Designing a minibinder against an ArsR/SmtB family transcription factor

The binder covers a largely hydrophobic, mostly helical surface of an ArsR/SmtB family transcription factor from Mycobacteriales. Every structure and binding effect described here is a computed prediction, and none is a measurement.

Target sequence: MDTPRSSVFDALADPTRREILLVLSVGELSVGDIADHISGLGRTTISSHLRILRMAGLVKERREGRYRRYSVDPAPALQLVEFMTHVYKDSLQELTAAAVPAEADREAGSQAV

Starting binder, 63 residues: SEEARRKVTKEKIPETIKKIIEIMKKIQEAEEEEDKDEEEIEELKTQLALEVLKLIIYIMDLQ

The binder starts with its second helix lying along the target, from K45, which forms a salt bridge with target E82, to D61, which forms another with target R18. The side chains contacting the target in between are mostly hydrophobic. Each trial makes changes to the binder and is compared with the running best, initially the starting design.

Problem: What happens with K to Q at both positions 45 and 54?

Solution: The predicted loss is large. K45 pairs with target E82, and K54 lies against target L22 and S25. Glutamine is shorter and uncharged, so it cannot form the salt bridge. The variant has no reliable placement, and neither change can be blamed alone.

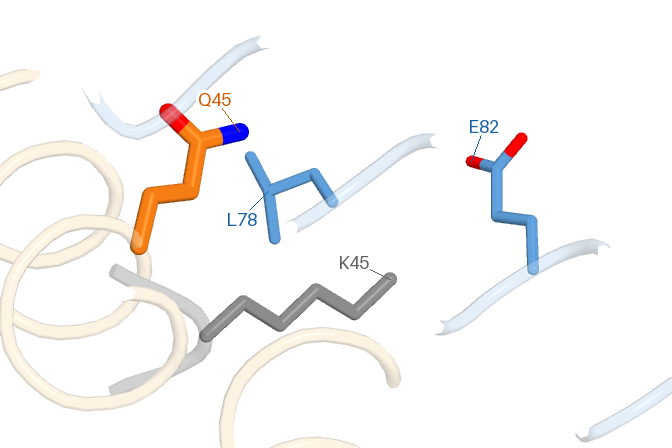
K to Q at position 45 near target L78 and E82, with the old side chain gray, the new one orange and target residues blue. Only one of the repeated predictions is pictured each time, with dashes for its possible hydrogen bonds; the discussion ignores those that don't recur across predictions.

Problem: How does the binder take I to L at position 21, K to R at 45, V to I at 52 and I to L at 57?

Solution: It scores below the running best, and its position becomes uncertain. Binder I21 has no steady contact, but V52 meets target V81 and I57 meets target R18, L21 and L22. Every change preserves charge or hydrophobicity, which suggests that shape matters too.

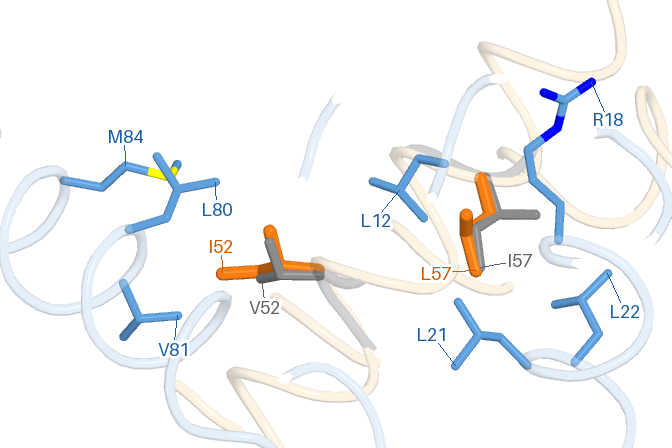
I to L at position 57 and V to I at 52, with target L12, R18, L21, L22, V81 and M84.

Problem: What follows from I to E at position 57, Y to S at 58 and D to Q at 61?

Solution: Predicted binding is greatly reduced, with no dependable complex. I57 and Y58 both cover target L22, and D61 pairs with target R18. Putting a charge and a small polar group against leucines probably costs hydrophobic contact, and the salt bridge cannot form.

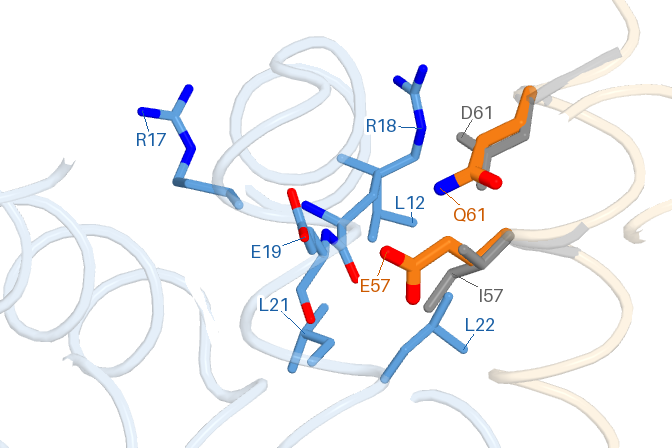
I to E at position 57 and D to Q at 61, near target R18, L21 and L22.

Problem: What about Q to H at position 28 with I to W at 57?

Solution: These are predicted to be very harmful, leaving the docking unresolved. Q28, in the first helix, has no steady contact. Tryptophan keeps position 57 hydrophobic but may be too bulky for the space beside target R18, L21 and L22.

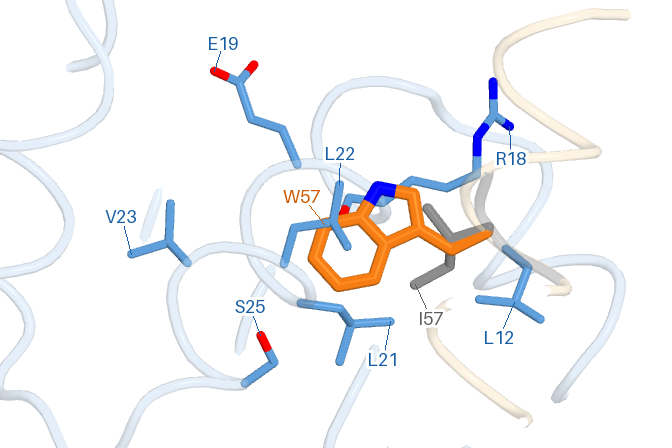
I to W at position 57, among target L12, R18, L21 and L22.

Problem: What is the effect of L to W at position 50 and L to V at 53?

Solution: The variant scores far below the running best and cannot be placed reliably. L50 rests on target V72, while L53 grazes target L58, V72 and A77. Enlarging one and shortening the other may spoil their joint fit.

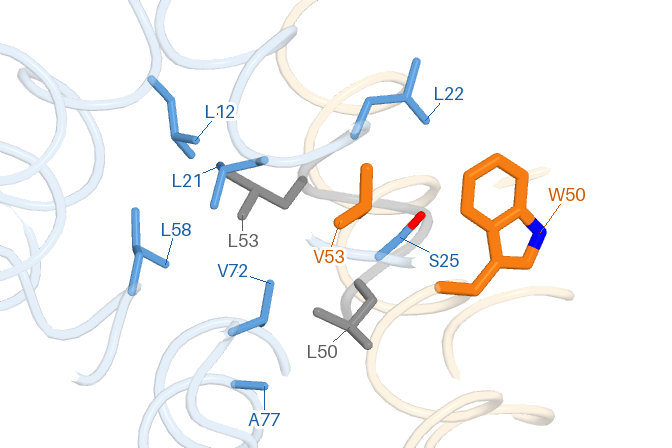
L to V at position 53 and L to W at 50, near target L58, V72 and A77.

Problem: How do K to R at positions 25 and 54, L to Y at 48 and M to Q at 60 fare?

Solution: A much weaker binder is expected, with no trustworthy arrangement. Binder K25 has no steady contact, but L48 meets target V81, K54 meets target L22 and S25, and M60 meets target L12 and R18. Polar groups at 48 and 60 may suit their nonpolar partners poorly.

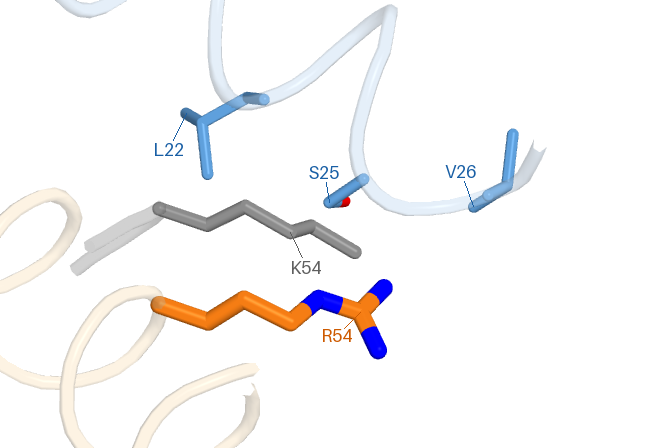
K to R at position 54, beside target L22, S25 and V26.

Problem: What comes of K to N at position 54 and D to K at 61?

Solution: There is a large predicted loss, and the binding geometry is unclear. Asparagine lacks the long carbon chain that K54 lays against target L22 and S25. Lysine at 61 probably turns attraction to target R18 into repulsion.

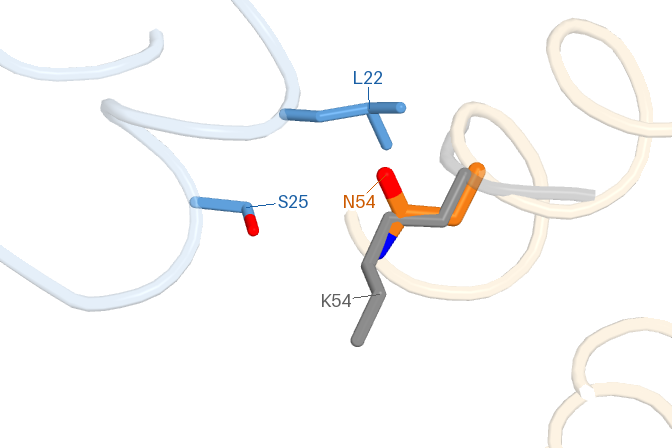
K to N at position 54, near target L22 and S25.

Problem: What do E to A at position 22 and Y to E at 58 do?

Solution: Predicted binding is reduced, and the model cannot settle on a placement. Binder E22 has no steady contact, whereas the ring of Y58 covers target L22. Replacing that ring with a carboxylate is the likelier cause.

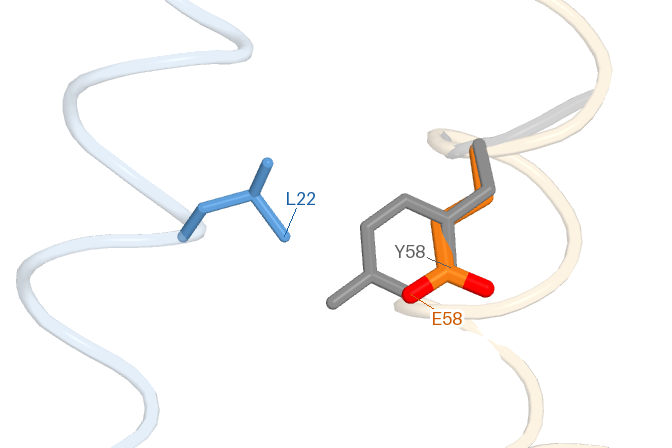
Y to E at position 58, beside target L22.

Problem: What results from L to I at position 48, L to A at 50, Y to R at 58 and M to F at 60?

Solution: The set is predicted to be very harmful, and no credible complex emerges. The original residues touch target V81, V72, L22 and L12, respectively. Alanine shortens the reach, arginine brings charge to a leucine, and the other two alter shape, so any could contribute.

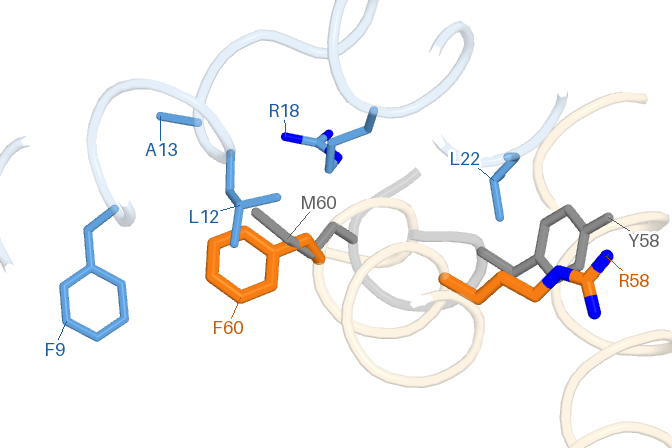
M to F at position 60 and Y to R at 58, with target F9, L12, A13, R18 and L22.

Problem: How does the design respond to L to F at position 48 and L to A at 53?

Solution: It scores far below the running best, with its docking in doubt. Phenylalanine may crowd target V81, while alanine may leave a gap where L53 brushes target L58, V72 and A77.

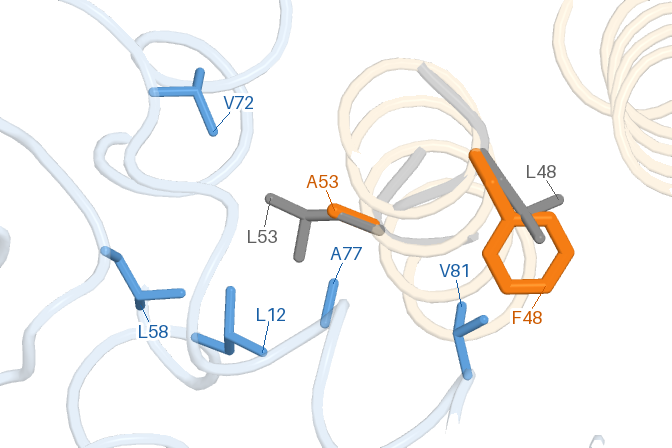
L to F at position 48 and L to A at 53, near target L58, V72, A77 and V81.

Problem: What happens with Q to K at position 28 and T to N at 46?

Solution: Predicted binding is improved, and this becomes the running best. The binder shifts on the target. N46 lies against target P74, as threonine did, and position 28 still has no steady contact, so these contacts do not explain the gain.

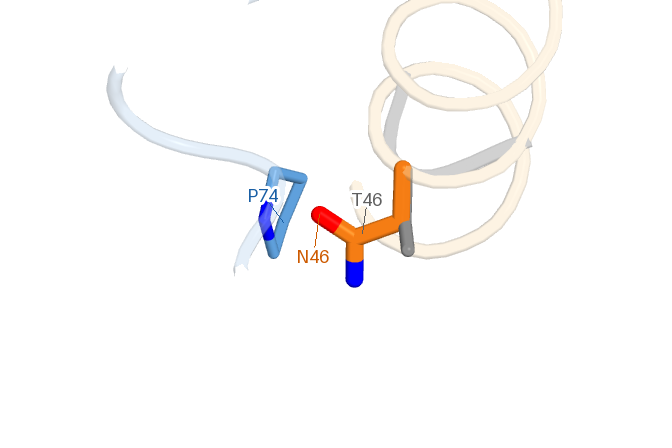
T to N at position 46, beside target P74.

Problem: What about K to E at position 18, K to A at 28 and N to E at 46?

Solution: A weaker binder is expected. Position 18 loses a faint contact with target A102, and 28 remains without a steady one. The binder moves, E46 only skims target P74, and binder A49 loses that proline. A longer, charged side chain may fit poorly there.

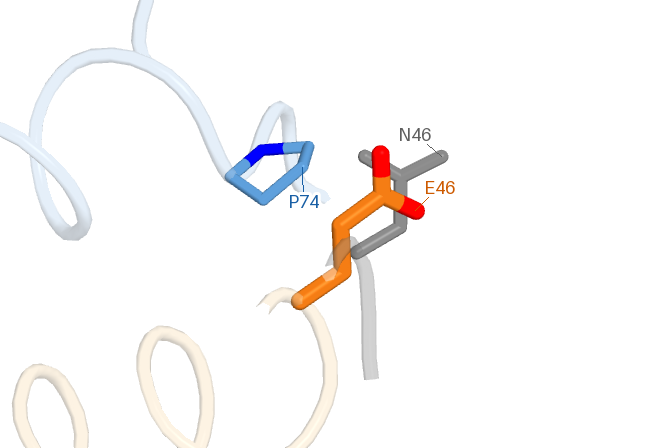
N to E at position 46, next to target P74.

Problem: What follows from K to E at position 45, L to Y at 50, M to N at 60 and D to Q at 61?

Solution: The predicted loss is large, with no reliable placement. K45 now only brushes target L78, but glutamate there could repel target E82. Tyrosine may crowd target S25 and V72, which L50 contacts. The other changes shorten the side chain against target L12 and remove the charge paired with target R18.

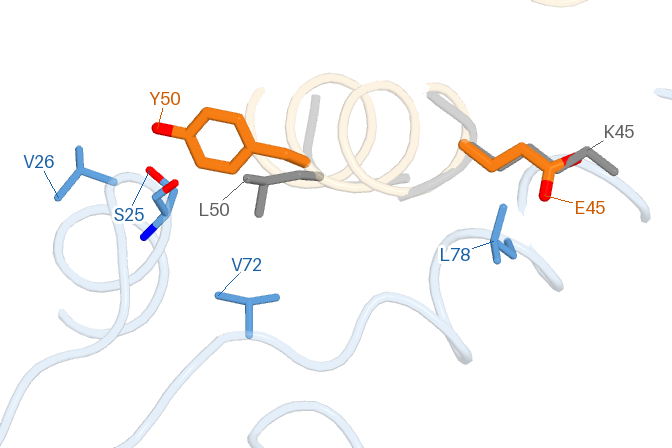
L to Y at position 50 and K to E at 45, with target S25, V26, V72 and L78.

Problem: How do N to Y at position 46 and L to N at 50 fare?

Solution: They are predicted to be harmful, and the binder shifts. Y46 keeps the contact with target P74, but N50 only grazes target S25 and V72. The loss of leucine's hydrophobic surface is a plausible reason.

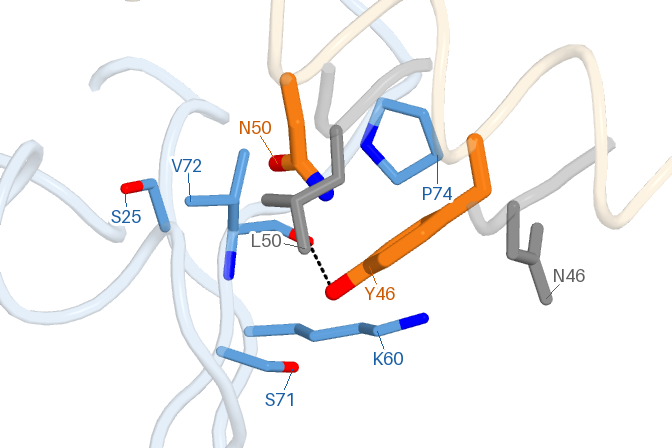
N to Y at position 46 and L to N at 50, near target S25, V72 and P74.

Problem: What comes of P to K at position 14, M to L at 24, L to I at 50 and D to N at 61?

Solution: The variant scores above the running best and replaces it. L24 meets target T85 and Y88, where methionine had no steady contact. I50 keeps target S25 and V72, and N61 trades the salt bridge with target R18 for a hydrogen bond. Binder K45 regains its bridge to target E82, and I57 reaches target L12. K14 has no steady contact, though removing proline may stabilize the first helix. No single change can take the credit.

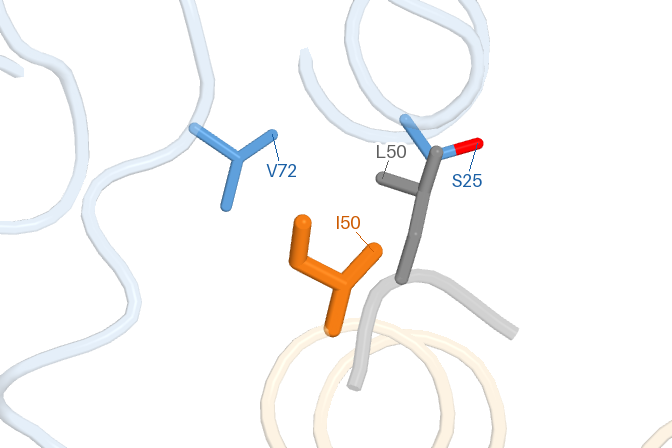
L to I at position 50, against target S25 and V72.

Problem: What is the effect of I to F at position 21, K to Q at 28 and E to Q at 42?

Solution: A stronger binder is expected, and all three carry forward. The restored Q28 lies against target Y88 and L92, where lysine only brushed Y88. F21 exchanges isoleucine's contact with target L95 for a light one with Y88, and Q42 newly grazes target L78. A closer fit of the first helix may contribute.

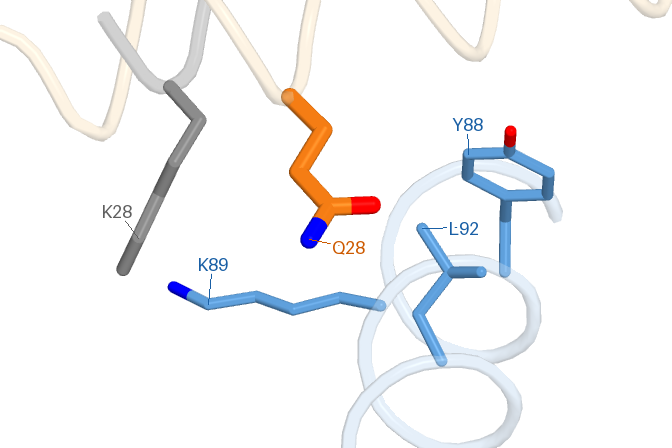
K to Q at position 28, with target Y88, K89 and L92.

Problem: What do E to D at position 32 and N to D at 46 do?

Solution: Predicted binding is reduced. Position 32 has no steady contact either way, and D46 still meets target P74, but the binder moves. Its V52 gains target V81, while its L24 and I27 lose target T85 and its Q28 loses target Y88. As with glutamate, a negative charge at 46 may be unfavorable.

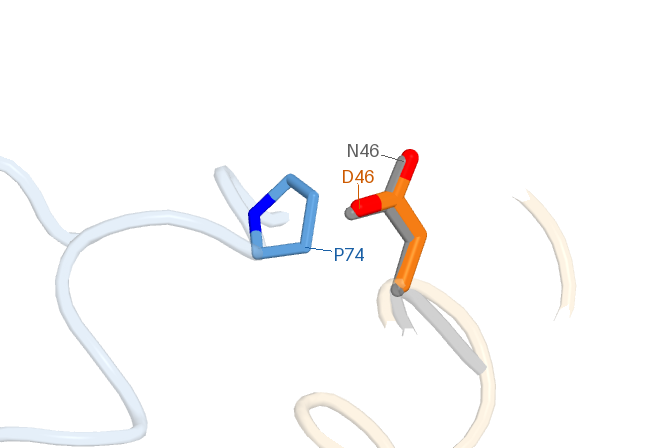
N to D at position 46, beside target P74.

Problem: What results from K to E at position 19 and E to D at both 32 and 39?

Solution: Predicted binding is essentially unchanged, so the running best stays. None of the three positions has a steady contact before or after, though binder Q28 loses target L92. That D32 is tolerated here points to D46 as the likelier cause of the previous loss.

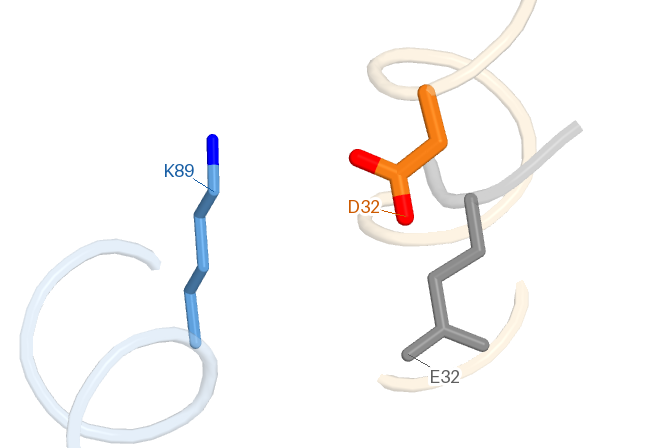
E to D at position 32, near target K89.

Problem: What happens with I to L at position 23 and E to D at 32?

Solution: There is a predicted gain, and the pair is kept. Neither position contacts the target steadily, and binder Q28 again loses target L92, so the contacts offer no explanation. Leucine's greater helix-forming tendency might help.

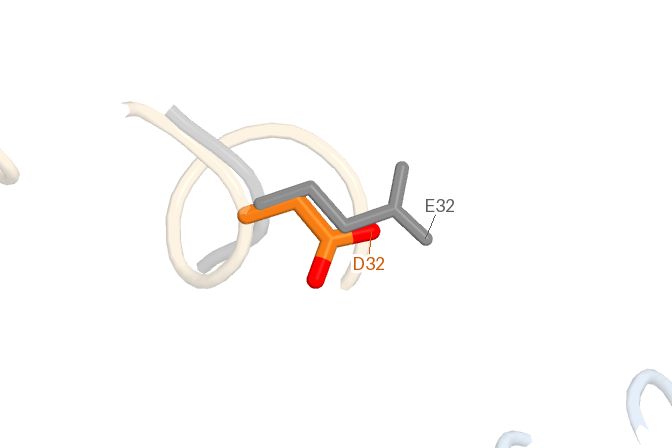
E to D at position 32, with no target residue close enough to be drawn.

That design is the best overall, with a confidently modelled interface and predicted binding far above the start. It carries K14, F21, L23, L24, D32, Q42, N46, I50 and N61.

Final binder: SEEARRKVTKEKIKETIKKIFELLKKIQEAEDEEDKDEEEIQELKNQLAIEVLKLIIYIMNLQ

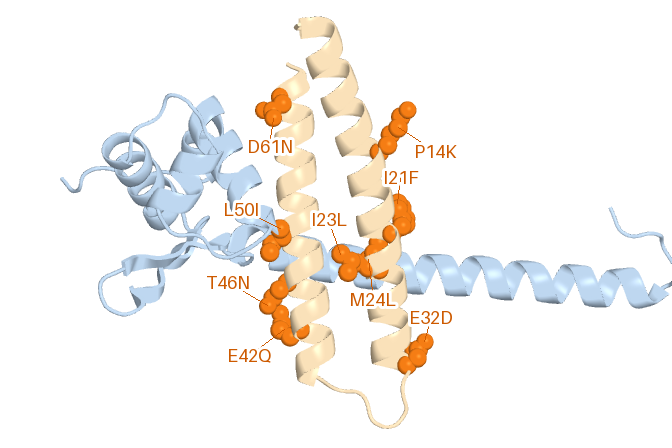
The final complex, with the target pale blue, the binder pale orange and side chains that differ from the start as orange spheres.

The predictions favor a second helix lined with moderately sized hydrophobic side chains: L48 on target V81, A49 by target P74, A77 and L78, I50 on target S25 and V72, V52 on target M84, and L53 on target A77. Further along, binder I57, Y58, M60 and the long chain of K54 cover the patch around target L12, R18, L21 and L22. The first helix extends the interface, with L24, I27 and Q28 against the target stretch from M84 to K89.

Among the binder's polar positions, the predictions favor lysine at 45 for target E82, a small neutral residue at 46 beside target P74, and a short hydrogen-bond acceptor at 61 for target R18, which need not be charged. They disfavor large rings at 48, 50 and 57, shortening at 50, 53 and 54, charges at 57 and 58, acids at 45 and 46, and lysine at 61. Because every trial combines changes, these preferences for individual positions remain inferences.